Mutating a nanobody against a LytR/AlgR family regulator

The target is a LytR/AlgR family response regulator transcription factor from Ruminococcus sp., possibly a single domain of it: MVLENREQGRISVKLRDVTYIESNSHSIIYHFANNKDTIAVRDSIGEIEEAYRKFDFIRVHKKHIVNLKYVFNISRSNETVIFKSGSELPMSRGYKNAVDDALTEYLRRK

The starting nanobody, numbered sequentially along its chain, is: DVQLVESGGGLVQPGGSLRLSCAASESISSIRLLAWYRQGPGEQRELVAVIMSNGNTAYADSVKGRFTISRDNAKNMVYLLMSNLRPEDTAVYYCNRGGKPPWGQGTQVTVSS

All structures and effects described here are predictions from a model, and none has been tested in an experiment.

1. What happens when the binder takes M52->F in CDR2 together with P101->D in CDR3? M52 rests against the target's N78, while P101 has no lasting contact. The double mutant is a better predicted binder, and both mutations are carried forward. F52 lies across the target's S75, N78, T80 and I82, and the binder's A60 gains contact with target F72, although its L33 loses I82. A broad ring covering more surface is the likely reason, since D101 makes no stable contact, but this step does not separate the two.

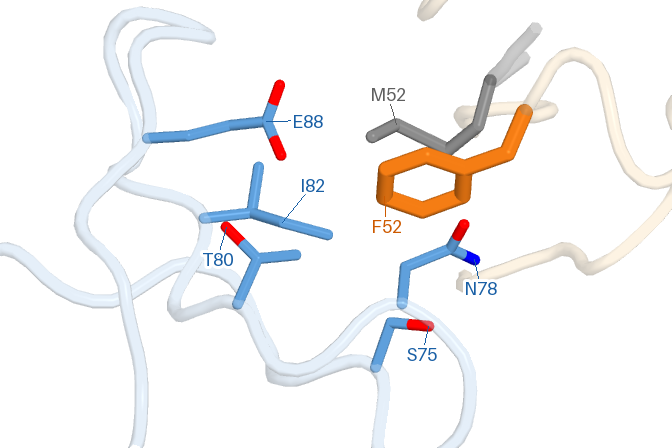
M52->F beside target S75, N78, T80, I82 and E88, with the old side chain in gray, the new one in orange and the target's residues in blue. In every panel, a dashed line is a polar contact in that particular model; only those that persist from model to model count as bonds in the text.

2. How does V50->M fare in CDR2, where the binder's valine sits against the target's F72? Predicted affinity falls sharply, and the mutation is dropped. The model finds no convincing placement for the binder, so there are no new contacts to read. Both side chains are hydrophobic, which suggests a problem of shape: the longer methionine may not fit where compact valine does.

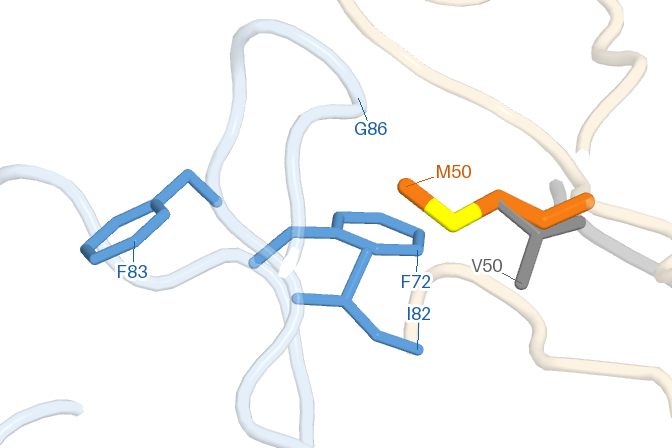
V50->M with target F72, I82, F83 and G86.

3. What about F52->T combined with G98->S in CDR3? The binder's F52 covers target S75, N78, T80 and I82, and its G98 only grazes S85, G86 and S87. The pair is computed to be strongly unfavorable and is not kept. No reliable complex emerges. Threonine probably cannot cover the same patch as the ring, but serine might also disturb the loop, so either mutation could be responsible.

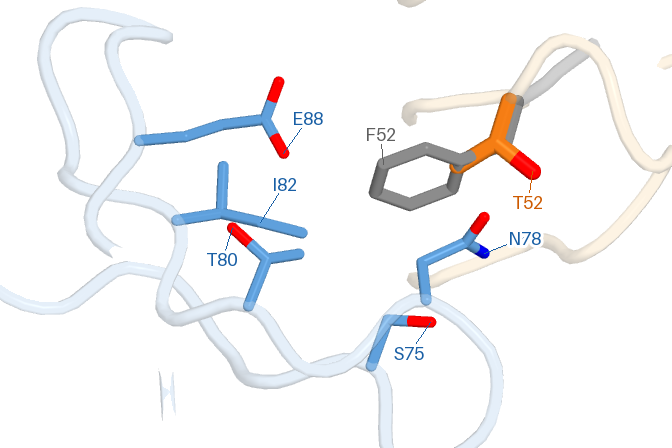
F52->T with target S75, N78, T80, I82 and E88, the variant laid onto the earlier design's pose.

4. What follows from pairing V50->R with G98->Y? In the best design so far, V50 meets the target's F72, and G98 skims the stretch from S85 to S87. This variant is a much poorer predicted binder and is set aside, with its position on the target uncertain. Both mutations put large side chains where small residues stood, and arginine brings a charge to a nonpolar contact. Crowding at either site is plausible.

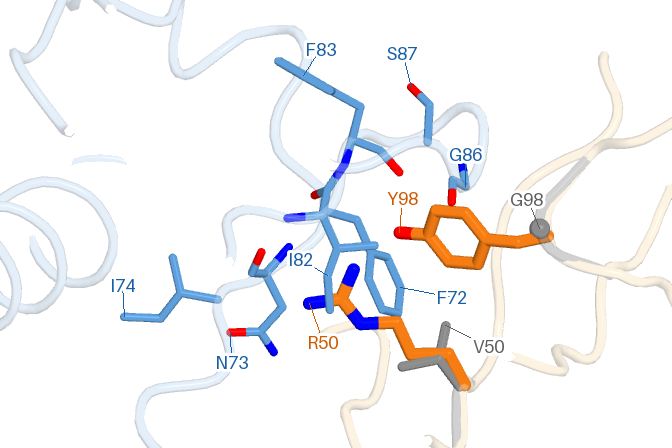
G98->Y and V50->R with target F72, N73, I74, I82, F83, G86 and S87, the variant laid onto the earlier design's pose.

5. How does the design respond to R32->K in CDR1 along with G98->R? The binder's R32 forms a hydrogen bond to the backbone of target N78 and a salt bridge with E88, while G98 brushes S85 to S87. Predicted affinity drops steeply, so neither mutation stays. The model cannot settle on a bound arrangement. Lysine keeps the charge but lacks arginine's forked tip, which may be needed to reach both partners. Replacing the glycine could equally be the cause.

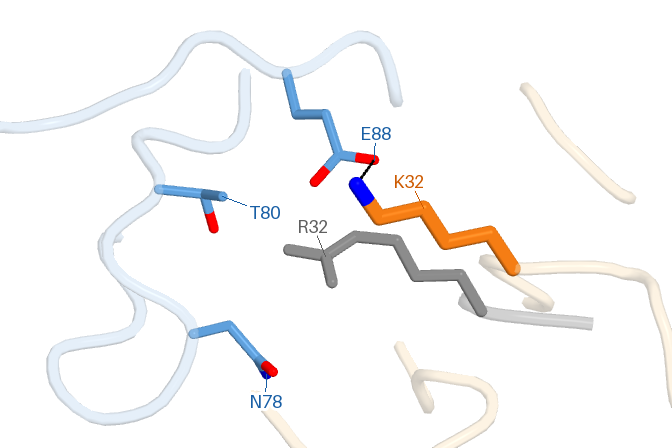
R32->K with target N78, T80 and E88.

6. What does Y59->R do in CDR2, where the binder's tyrosine scarcely reaches target F72 and N73? Predicted affinity is about the same, and Y59 stays. R59 forms a hydrogen bond to N73 through its own backbone, and the binder's F52 picks up contact with target E88. A backbone bond needs no particular side chain, so arginine itself seems to add little.

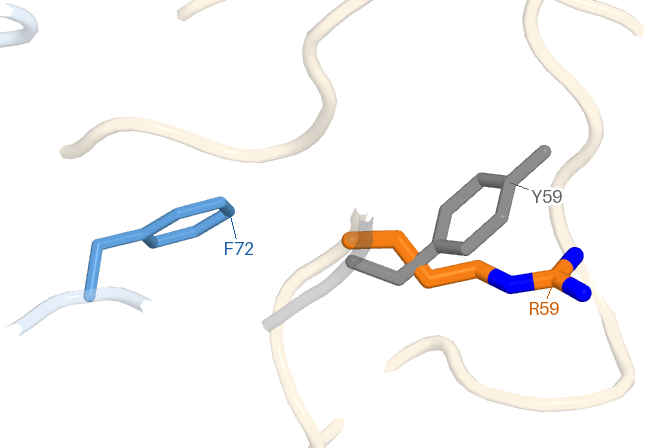
Y59->R with target F72.

7. What is the effect of F52->V alone, at the binder position that spans target S75, N78, T80 and I82? It is computed to be highly unfavorable, and F52 is retained. No dependable pose is found. Here the loss belongs to a single mutation, and it shows that being hydrophobic is not enough. Valine, short and branched near the backbone, probably lacks the reach of both phenylalanine and the original methionine.

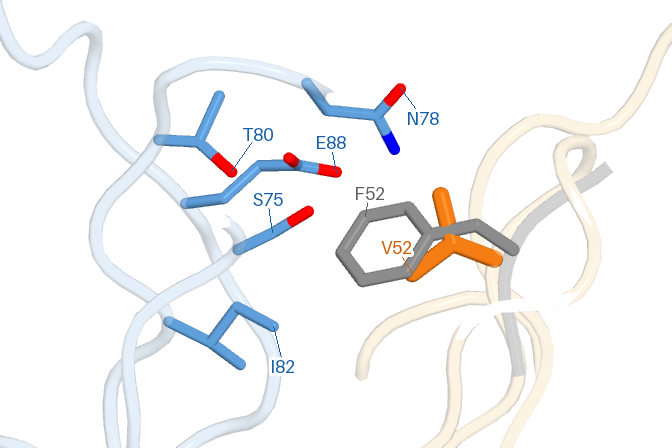
F52->V with target S75, N78, T80, I82 and E88.

8. What comes of A58->H in CDR2, where the binder's small alanine touches the target's N73? Predicted affinity rises, and this becomes the best design so far. H58 keeps N73 and extends to S75 and I82. Nearby, the binder's F52 gains target E88, and its N56 shifts a hydrogen bond from S77 to S75. Histidine probably fills space that alanine leaves empty, with a polar ring suited to a partly polar stretch of strand.

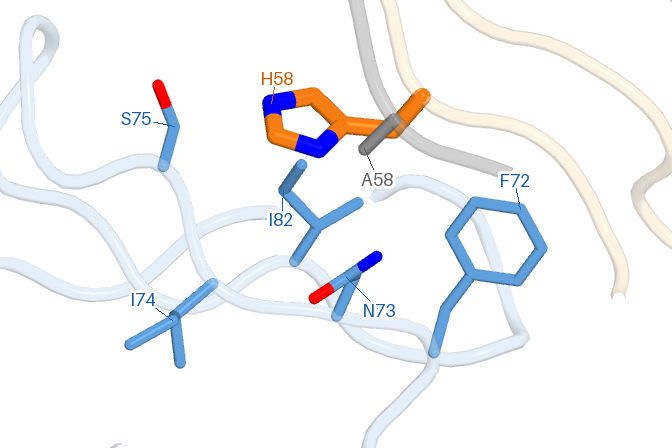
A58->H with target F72, N73, I74, S75 and I82.

9. Where does F52->I lead when joined by G98->D? The binder's F52 now touches target S75, N78, T80, I82 and E88, and G98 remains at the fringe of S85 to S87. The result is a far poorer predicted binder, with no trustworthy pose, and it is discarded. Isoleucine branches as valine does and may share its difficulty. Aspartate could also be repelled by the target's E88, and the two effects cannot be told apart.

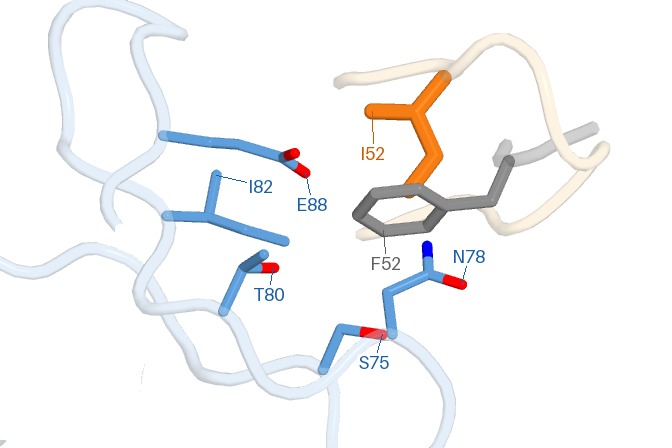
F52->I with target S75, N78, T80, I82 and E88.

10. How does N56->E play out in CDR2, given that the binder's asparagine forms a hydrogen bond to target S75? The mutation is computed to be favorable and joins the best design so far. E56 keeps the bond to S75 and adds bonds to S77 and N78 in the neighboring target loop. Glutamate is longer, and its carboxylate is a good acceptor for serine hydroxyls and an asparagine amide, which likely explains the gain.

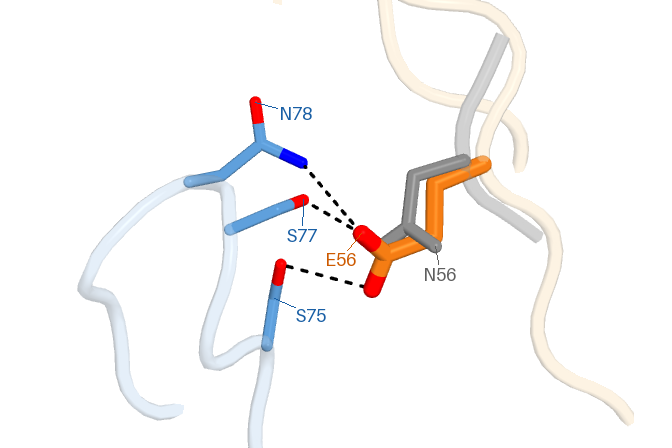
N56->E with target S75, S77 and N78.

11. What happens with H58->W? In the best design so far, H58 forms a hydrogen bond to the target's N73 and lies against N73 and I82. Predicted affinity falls, and histidine stays. W58 spreads over N73, I74, S75 and I82, but the hydrogen bond is gone. The wider contact apparently does not make up for a lost polar interaction and a bulkier ring to accommodate.

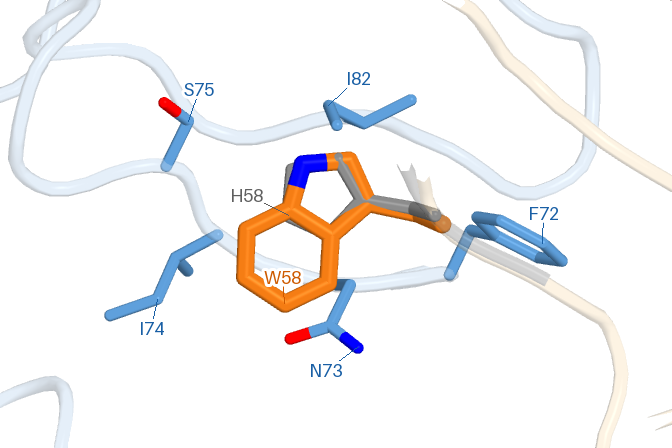
H58->W with target F72, N73, I74, S75 and I82.

12. And what of H58->Y, replacing the same histidine that bonds to target N73 and touches I82? Predicted affinity is essentially unchanged, so H58 is kept. Y58 covers the same target residues as tryptophan does, but also forms a hydrogen bond to S75. That bond may compensate for the one lost to N73. Taken together, the variants suggest that this position is best served by a ring that also finds a polar partner.

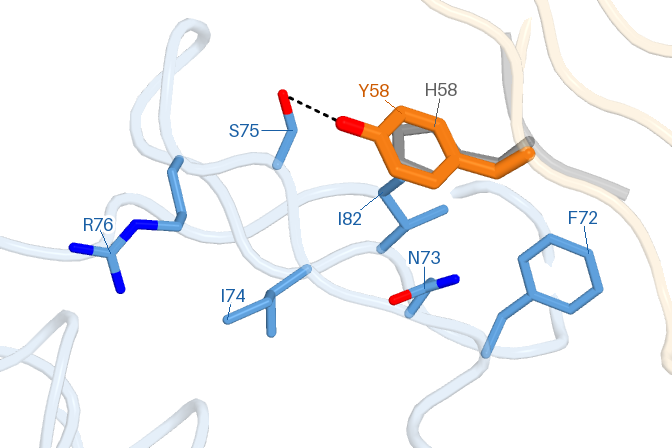
H58->Y with target F72, N73, I74, S75, R76 and I82.

13. What results from F52->W together with G99->R in CDR3? The binder's F52 sits on target S75, N78, T80 and I82, while G99 just brushes S85. This is a much poorer predicted binder and goes no further. W52 touches the same residues as phenylalanine, and R99 finds no lasting partner. The binder's Y37 stops packing against target S85, and its H58 loses I82 but bonds to the I74 backbone, while its L33 and L47 gain I82. Either larger side chain may be shifting the fit, though these contacts do not account for so large a loss.

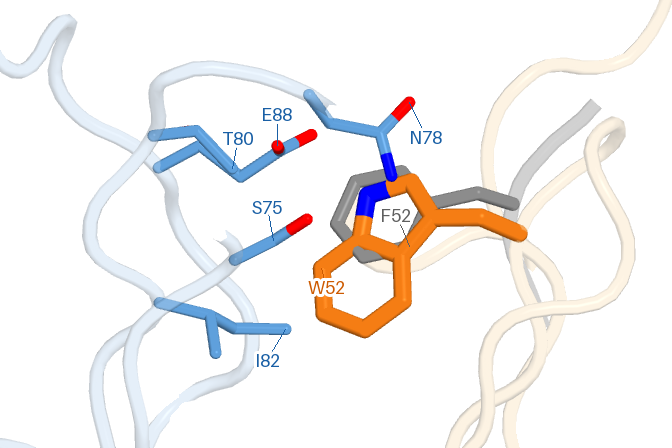
F52->W with target S75, N78, T80, I82 and E88.

14. What if R32->E is made alongside F52->R? The binder's R32 holds the target's N78 backbone and E88, and F52 covers S75, N78, T80 and I82. Predicted affinity falls a long way, and both mutations are dropped. E32 hardly reaches N78. R52 takes over the salt bridge to E88, but keeps only N78 from the ring's patch. The binder's N54 and E56 lose their bonds to target N78, and its A60 leaves F72. A relocated salt bridge apparently cannot replace the lost packing and hydrogen bonds, though each mutation's share is unknown.

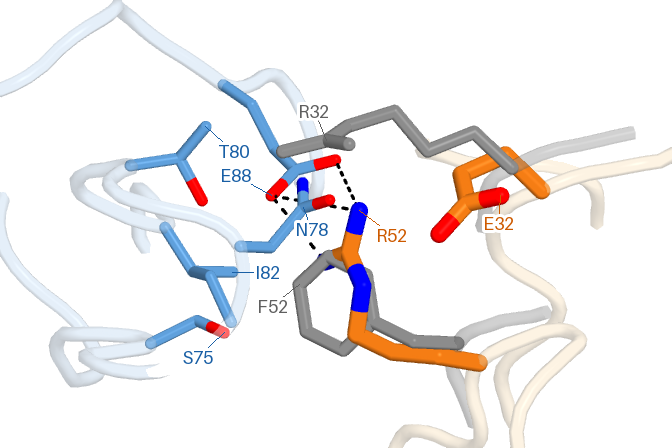
F52->R and R32->E with target S75, N78, T80, I82 and E88.

15. What does Y59->W bring, at a binder position that only grazes the target's F72? The mutation is computed to be roughly neutral and is not adopted. W59 is just as peripheral as tyrosine, and the binder's V50 loses its contact with F72. The extra ring area probably finds little target surface to cover.

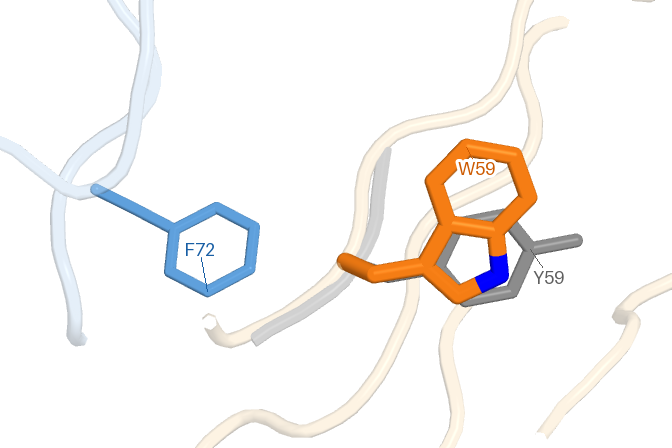
Y59->W with target F72.

16. How does Y59->H compare, starting again from the binder's tyrosine and its faint contact with target F72? It is neither a better nor a poorer predicted binder, and Y59 remains. H59 also just skirts F72, while the binder's V50 gains contact with target I82. With arginine, tryptophan and histidine all making little difference, this side chain appears to lie outside the working interface.

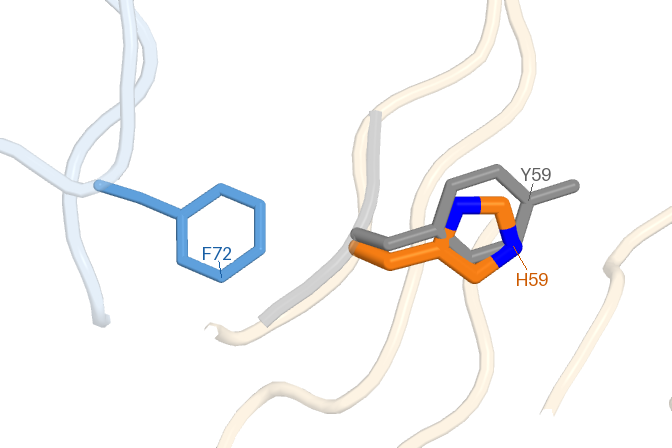
Y59->H with target F72.

The best design overall comes from step 10 and carries M52->F, N56->E, A58->H and P101->D. It is a far better predicted binder than the starting nanobody, and its interface is modelled with confidence. Its sequence is: DVQLVESGGGLVQPGGSLRLSCAASESISSIRLLAWYRQGPGEQRELVAVIFSNGETHYADSVKGRFTISRDNAKNMVYLLMSNLRPEDTAVYYCNRGGKDPWGQGTQVTVSS

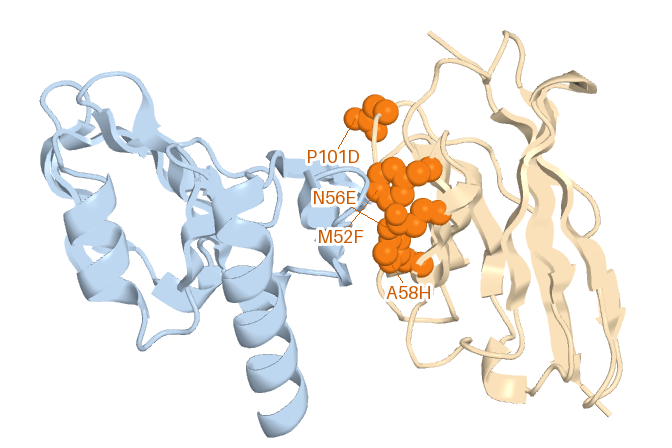
The whole final complex, with the target in pale blue, the binder in pale orange and the side chains that differ from the start as orange spheres.

So what does this target want from a binder? The predictions favor a CDR2 that covers the target's strands and forms hydrogen bonds with the loop at S77 and N78. At binder position 52, they favor phenylalanine, lying over target S75, N78, T80 and I82. At 56, they favor glutamate, accepting bonds from S75, S77 and N78, with the binder's N54 also bonding to that loop. At 58, they favor a ring that makes a hydrogen bond, either histidine or tyrosine.

Around this core, the favored design keeps a compact V50 against target F72, joined there by the framework's L47 and A60. Its R32 links the target's N78 backbone and E88, its L33 also touches E88, and its Y37 bonds to the S85 backbone. Binder position 59 tolerates varied side chains, and D101 has no demonstrated role.

The predictions argue against valine at binder position 52, methionine at 50 and tryptophan at 58. Other replacements for F52, and any for R32, G98 or G99, also call for caution: every variant carrying one is a much poorer predicted binder, although each comes paired with a second mutation that may share the blame.